# Recognition of an ArsR-type helix-turn-helix protein by a helical minibinder

The starting design was a 91-residue minibinder, modelled against an HTH arsR-type domain-containing protein from Chitinophagaceae.

Target: MVTTLEIKPILLKKGELVLRALNHKLRQDIISLIHEYGEVNVTEIYVRLKLEQTVVSQHLSILRKAGFVNTRRDGKQIHYSINYEKLELVHNNVASLLL

Starting design: DFIKDLFKSIDKFFDRIDKVAKKNKKLRKLAAKEGVSITEIFEEMEEVLKEAEESGEGDDEDVQELLQLFQQLRKFVQSIADWDEEQERRQ

Here is the predicted structure of the unmutated complex.
Amino acid sequence: MVTTLEIKPILLKKGELVLRALNHKLRQDIISLIHEYGEVNVTEIYVRLKLEQTVVSQHLSILRKAGFVNTRRDGKQIHYSINYEKLELVHNNVASLLL
Amino acid sequence: DFIKDLFKSIDKFFDRIDKVAKKNKKLRKLAAKEGVSITEIFEEMEEVLKEAEESGEGDDEDVQELLQLFQQLRKFVQSIADWDEEQERRQ
Repeated sequence: MVTTLEIKPILLKKGELVLRALNHKLRQDIISLIHEYGEVNVTEIYVRLKLEQTVVSQHLSILRKAGFVNTRRDGKQIHYSINYEKLELVHNNVASLLL
Repeated sequence: DFIKDLFKSIDKFFDRIDKVAKKNKKLRKLAAKEGVSITEIFEEMEEVLKEAEESGEGDDEDVQELLQLFQQLRKFVQSIADWDEEQERRQ
């Protein structure tokens, strides 16, 4: 029984990164903001959410590493958009975790 | 839209982990730590389940609930990994 429960450590760490990235109010607010406007740069995010730039940048890095946002460089600015395929994947699979 | 439902589901999932962890002494100590890693919780869950099976306590209701949660999380992690591999093939 228990031997069928083994999870490769690397897969577990990937799953943690994904779940933890969404388990934070500010990151949820950032995702909601990008969803509303489609594509935004860092300035638009921290001005609208009334947060410090360094705080927003740190949260965006977490979301990007988890695969929830995409980047596009426009000169000196980086624009962020939502990776909807990844969000939908997590949504569909998290629902099964709740029974 | 589905994003609000997703955030509610994420919140409920972490509440479920907390509830299940509180029923086991080792897990309760681990879950009480601030900023606890999901990896650390799952590794301890695996050890608890192995010990319960070795001691003949596999039929205990709390052990079965823990087993169910662990199996559901294993499926979730595997689904994420499968999707990531498929995306790499498409590139």

The binder's first helix lay against a largely nonpolar target surface that included Leu19, Leu22, Leu87 and Val94. Its third helix met the target's Leu12 and Glu16, while its fourth reached both the target's N-terminal segment and its C-terminal helix. All structures and binding outcomes described here were computed, and none was measured.

## 1. Positions 9 and 42

In the mutant with lysine in place of Ser9 and valine in place of Phe42, the predicted interaction with the target was strengthened. Lys9 kept serine's contact with target Val94 and also reached Leu98, plausibly through its long aliphatic stem. Val42 touched target Leu12, as phenylalanine had. Neither substitution could be credited alone, and the pair became the working design.

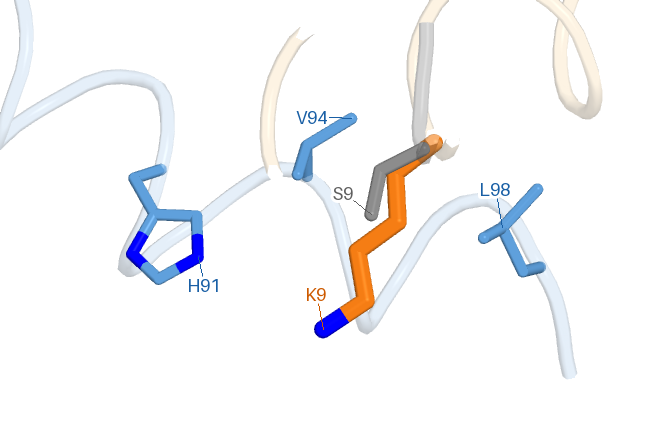
Lysine in place of Ser9 near target His91, Val94 and Leu98, with the old side chain gray, the new one orange and target residues blue. The close-ups each come from a single predicted structure, whose polar contacts are dashed; some don't hold up in repeat predictions, and the text doesn't count them.

## 2. Position 6

With phenylalanine in place of Leu6, predicted binding got worse. The ring met the same target residues, Leu22, Leu87, Val90 and His91, but the binder's Ile3, Lys9 and Ile10 each lost a contact. The extra bulk may have disturbed the seating of the helix. Leucine was retained.

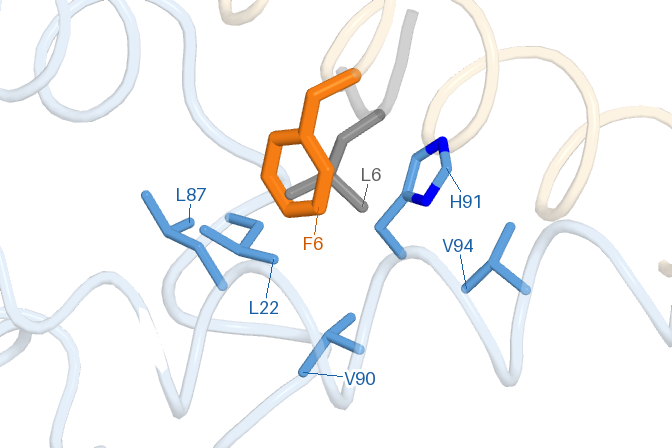
Phenylalanine in place of Leu6, with target Leu22, Leu87, Val90 and His91.

## 3. Positions 5 and 83

The outcome of leucine in place of Asp5 and glutamate in place of Trp83 was a predicted loss of binding. Leu5 could not make aspartate's hydrogen bond to target His91. Glu83 gave up tryptophan's packing against target Glu85 and Lys86 and brought a negative charge close to Glu85. Either substitution could have been costly, and neither was kept.

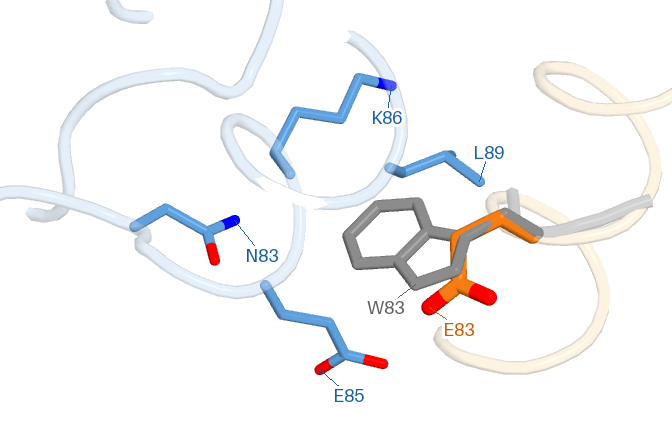
Glutamate in place of Trp83, with target Glu85, Lys86 and Leu89.

## 4. Position 76

Introducing aspartate in place of Phe76 decreased the predicted affinity. Phenylalanine had spanned target Leu19, Val90, Asn93 and Leu97, whereas aspartate reached only Asn93. A short, charged side chain was probably a poor fit for this hydrophobic site, and the working design was unchanged.

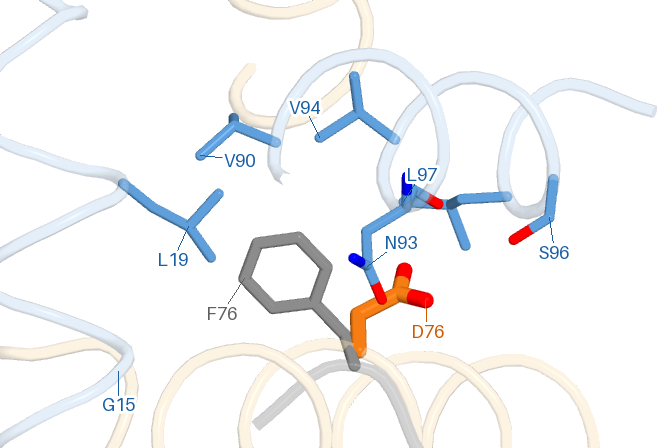
Aspartate in place of Phe76, with target Leu19, Val90, Asn93 and Leu97.

## 5. Positions 9 and 42

Isoleucine in place of both Lys9 and Val42 tended to worsen binding in the model. Ile9 added target His91 and Ala95 to lysine's partners, while Ile42 traded target Leu12 for Leu5. The binder's Ile3 and Leu6 lost contact with target Leu87 and Val90, respectively, so local gains may have been paid for nearby. The mutant was set aside.

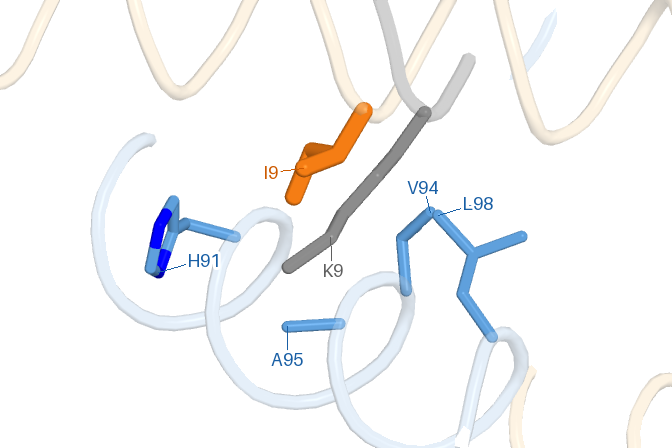
Isoleucine in place of Lys9, with target His91, Val94, Ala95 and Leu98.

## 6. Positions 67 and 77

For glutamine in place of Leu67 and glutamate in place of Val77, computed affinity fell below that of the working design. Position 67 lost its marginal contact with target Leu5, and position 77 shifted from target Leu11 to Leu12. Polar groups among these leucines were probably hard to accommodate, despite a new salt bridge from binder Asp84 to target Lys14. Both substitutions were dropped.

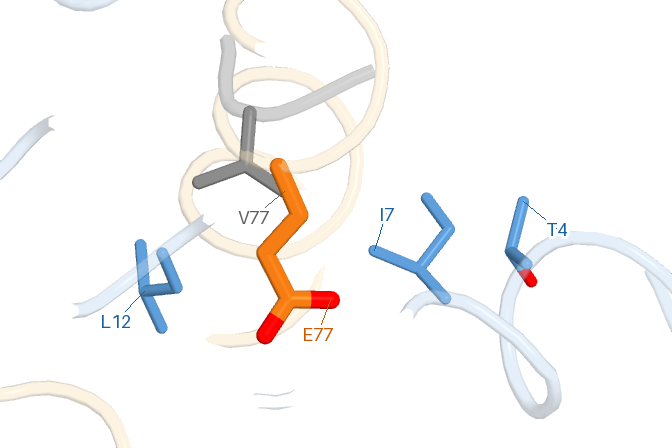
Glutamate in place of Val77 near target Thr4, Ile7 and Leu12, with the old binder laid onto the new pose.

## 7. Positions 39 and 72

In the mutant with histidine in place of Thr39 and isoleucine in place of Gln72, the modelled interaction was weakened. His39 kept a side-chain hydrogen bond to target Glu16 but lost the one from its backbone. Ile72 rested against target Leu97 and could not replace glutamine's bond to the backbone of target Ser96. These polar losses may have accounted for the result, and the mutant was not kept.

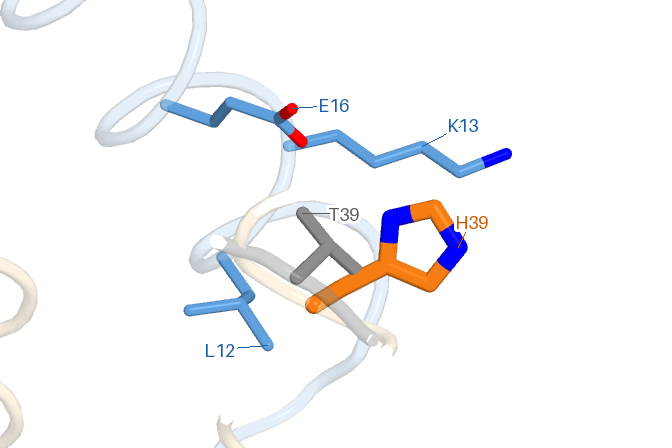
Histidine in place of Thr39, with target Leu12, Lys13 and Glu16.

## 8. Positions 42 and 49

When it came to glutamate in place of Val42 and isoleucine in place of Leu49, predicted binding got worse. Glu42 still touched target Leu12, now setting a charge against a hydrocarbon, and Ile49 lost leucine's hold on target Leu5. Binder Thr39 also lost its backbone bond to target Glu16. The two effects could not be separated, and neither substitution was adopted.

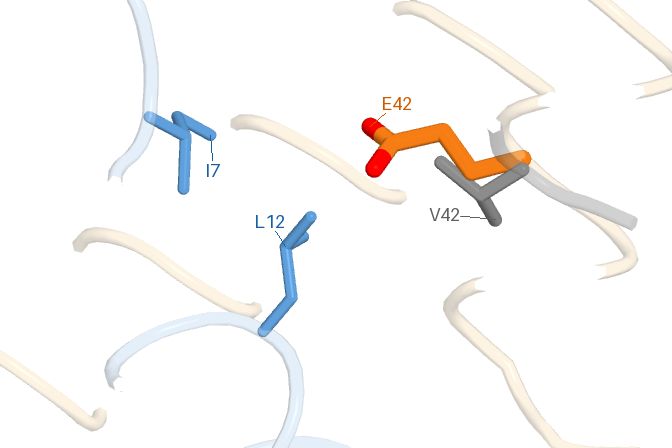
Glutamate in place of Val42, with target Ile7 and Leu12.

## 9. Position 3

Arginine in place of Ile3 brought no real change in predicted binding. Isoleucine had packed against target Ile31, His35 and Leu87; arginine instead formed a salt bridge with Glu88 and a hydrogen bond to His91. Binder Phe2 took over the Ile31 and His35 contacts, suggesting an even exchange. The working design kept isoleucine.

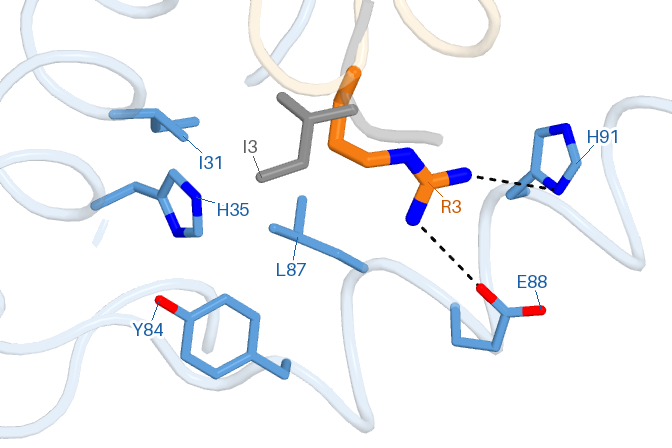
Arginine in place of Ile3, with target Ile31, His35, Leu87, Glu88 and His91.

## 10. Position 36

Introducing phenylalanine in place of Val36 increased the predicted affinity. Valine, in a binder loop, had only grazed target Arg20, whereas Phe36 made a hydrogen bond to it through its own backbone. The ring may therefore have acted indirectly, by repositioning the loop. This mutant became the working design.

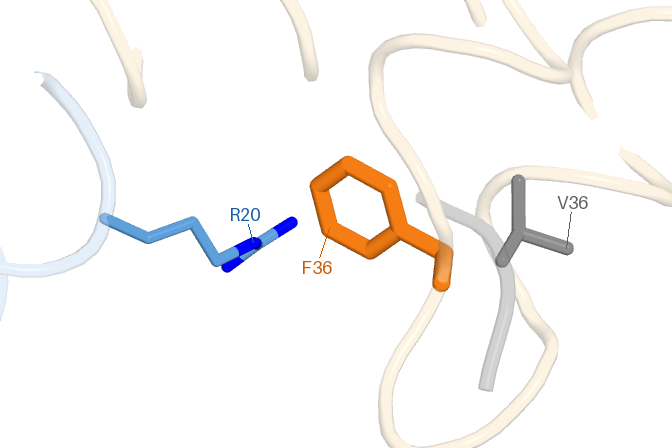
Phenylalanine in place of Val36, with target Arg20.

## 11. Position 74

Lysine in place of Arg74 tended to worsen the computed binding. Arginine had lain against target Thr4 and Ile7. Lysine kept Ile7, touched Leu5 and bonded to the Thr4 backbone, while binder Leu49 lost contact with target Leu5. These contacts did not clearly explain the decline. Arginine was retained.

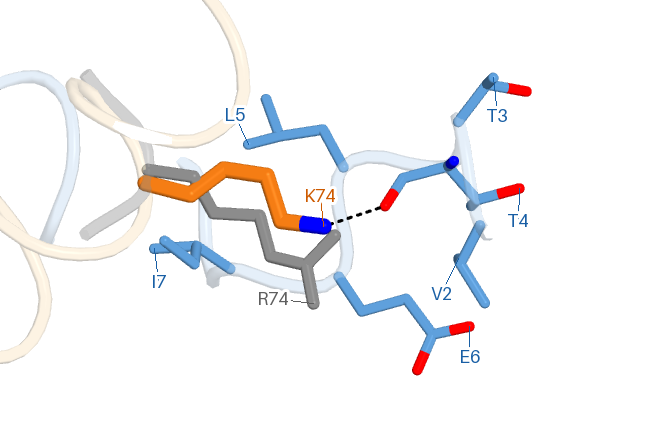
Lysine in place of Arg74, with target Thr4, Leu5 and Ile7.

## 12. Positions 83 and 87

For tyrosine in place of Trp83 and arginine in place of Gln87, predicted affinity improved over the working design. Tyr83 preserved the aromatic packing against target Glu85, Lys86 and Leu89 and added a hydrogen bond to Glu85. Position 87 stayed peripheral, brushing target Asn70 and Asn83 instead of Glu85. The new bond was a plausible cause, though not an isolated one, and both substitutions were carried forward.

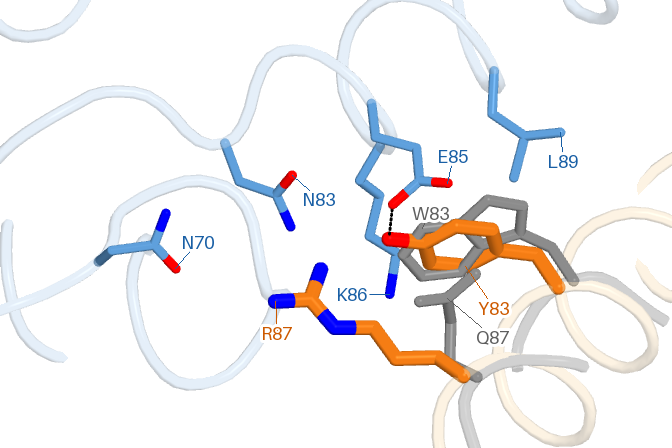
Tyrosine in place of Trp83 and arginine in place of Gln87, with target Asn70, Asn83, Glu85, Lys86 and Leu89.

## 13. Positions 2 and 79

In the mutant with leucine in place of Phe2 and asparagine in place of Ser79, the predicted interaction was preserved. Leu2 retained target His91 but no longer reached Leu87 or Glu88. Asn79 kept serine's hydrogen bond to target Asn93 and also packed against it. Both substitutions may have been neutral, or they may have cancelled out; the working design stood.

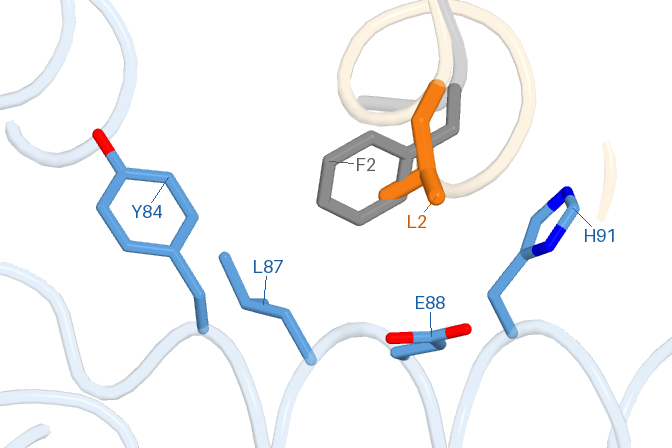
Leucine in place of Phe2, with target Leu87, Glu88 and His91.

## 14. Position 38

With leucine in place of Ile38, modelled binding stayed about where it was. Both isomers packed against target Glu16 and bonded to it through their backbone, an interaction that need not depend on side-chain branching. Isoleucine remained.

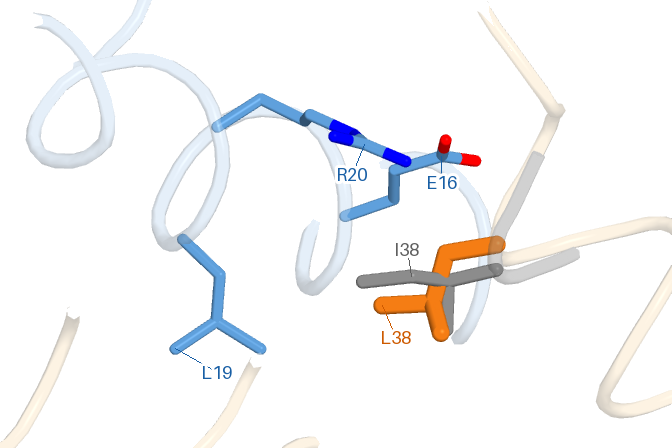
Leucine in place of Ile38, with target Glu16, Leu19 and Arg20.

## 15. Positions 74 and 79

Lysine in place of Arg74, together with asparagine in place of Ser79, gave no real change in predicted binding. Lys74 kept the bond that arginine now made to the target's Thr4 backbone and added one to the Glu6 backbone. Asn79 again bonded to target Asn93. Lysine alone had fared worse, but in an earlier working design, so asparagine could not be said to have compensated. Neither was adopted.

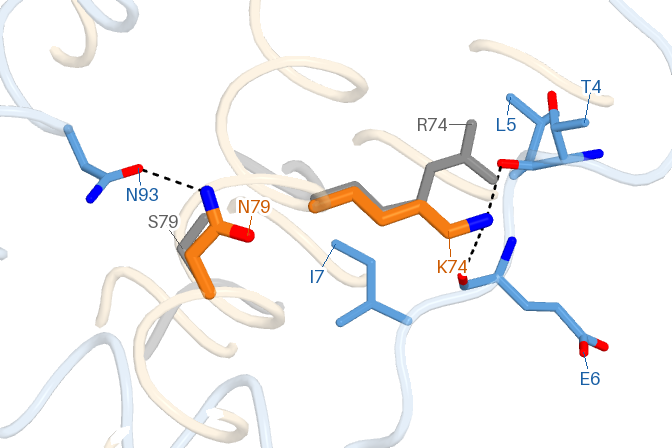
Lysine in place of Arg74 and asparagine in place of Ser79, with target Thr4, Glu6, Ile7 and Asn93.

## 16. Position 76

Introducing serine in place of Phe76 lowered the computed affinity. Like aspartate, serine touched only target Asn93 and left Leu19, Val90 and Leu97. Because serine is uncharged, lost hydrophobic packing was the likelier common cause. Phenylalanine was kept.

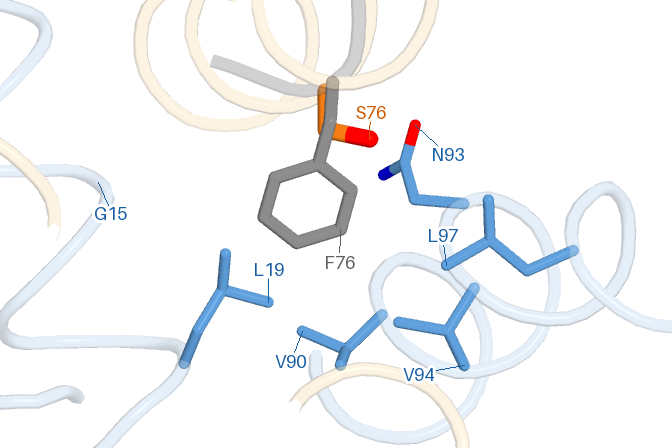
Serine in place of Phe76, with target Leu19, Val90, Asn93 and Leu97.

## 17. Positions 2 and 77

Threonine in place of Phe2, with tryptophan in place of Val77, sharply worsened predicted binding. Thr2 lost target Leu87 and Glu88 and scarcely met His91. Where valine had touched target Leu11 and Leu12, Trp77 bonded to their backbones and pressed against Ile7, Leu12, Gly15, Glu16 and Leu19. These added contacts may have reflected crowding, though the loss at position 2 could also have mattered. The mutant was discarded.

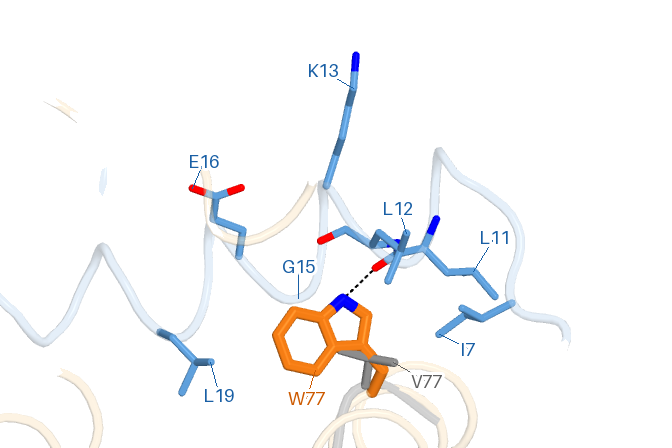
Tryptophan in place of Val77, with target Ile7, Leu11, Leu12, Gly15, Glu16 and Leu19.

## 18. Positions 70 and 76

For isoleucine in place of Phe70 and histidine in place of Phe76, predicted affinity diminished relative to the working design. Ile70 kept target Leu5 but lost Ile7. His76 bonded to target Asn93 and the Gly15 backbone and still touched Leu19, yet lost Val90 and Leu97. The hydrogen bonds apparently did not repay the packing lost across both positions, and neither substitution was kept.

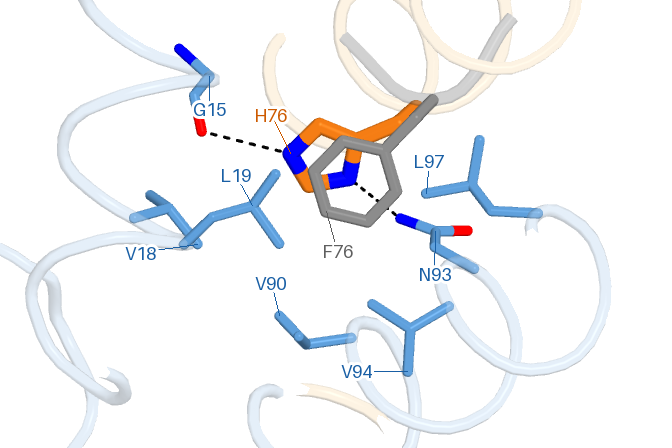
Histidine in place of Phe76, with target Gly15, Leu19, Val90, Asn93 and Leu97.

## The resulting design

The best design overall was mutant 12, which differed from the start in carrying Lys9, Phe36, Val42, Tyr83 and Arg87. Its predicted binding was far better than that of the starting design, and its interface was modelled with confidence.

Final design: DFIKDLFKKIDKFFDRIDKVAKKNKKLRKLAAKEGFSITEIVEEMEEVLKEAEESGEGDDEDVQELLQLFQQLRKFVQSIADYDEERERRQ

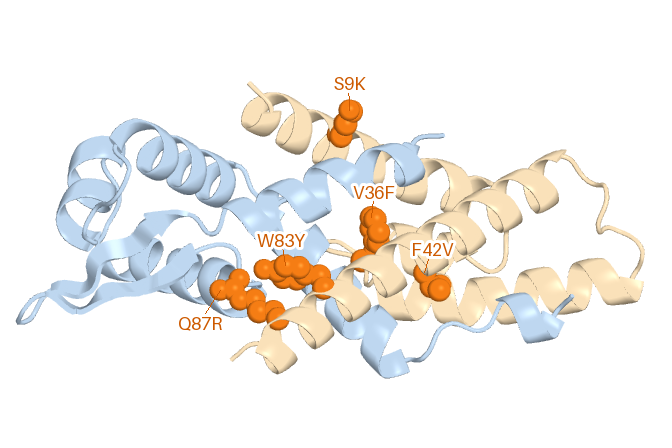
The whole final complex, with the target pale blue, the binder pale orange and the side chains that differ from the start as orange spheres.

## What the target wants from a binder

The predictions favored a well-fitted hydrophobic center. The clearest evidence, from single substitutions, was for phenylalanine at binder position 76, against target Leu19, Val90 and Leu97, and for leucine rather than phenylalanine at position 6. Paired substitutions suggested valine at 42 and 77, beside target Leu12, and Leu49 and Phe70 against target Leu5. Binder Phe7, Ile10, Phe13 and Phe14 supplied further packing but were never varied.

Around this center, the favored design placed hydrogen bonds from binder Asp5 to target His91, from the position 36 backbone to Arg20, from positions 38 and 39 to Glu16, and from Gln72 and Arg74 to the target backbone. It also set a long side chain at 9 against target Leu98 and a hydrogen-bonding aromatic at 83 against target Glu85. Positions 3, 38 and 79 tolerated the alternatives tried.

The predictions argued against small or polar residues at 76 and, less directly, against acidic groups beside the target's leucines or Glu85 and great bulk at 77. Additional contacts alone were no assurance of better predicted binding.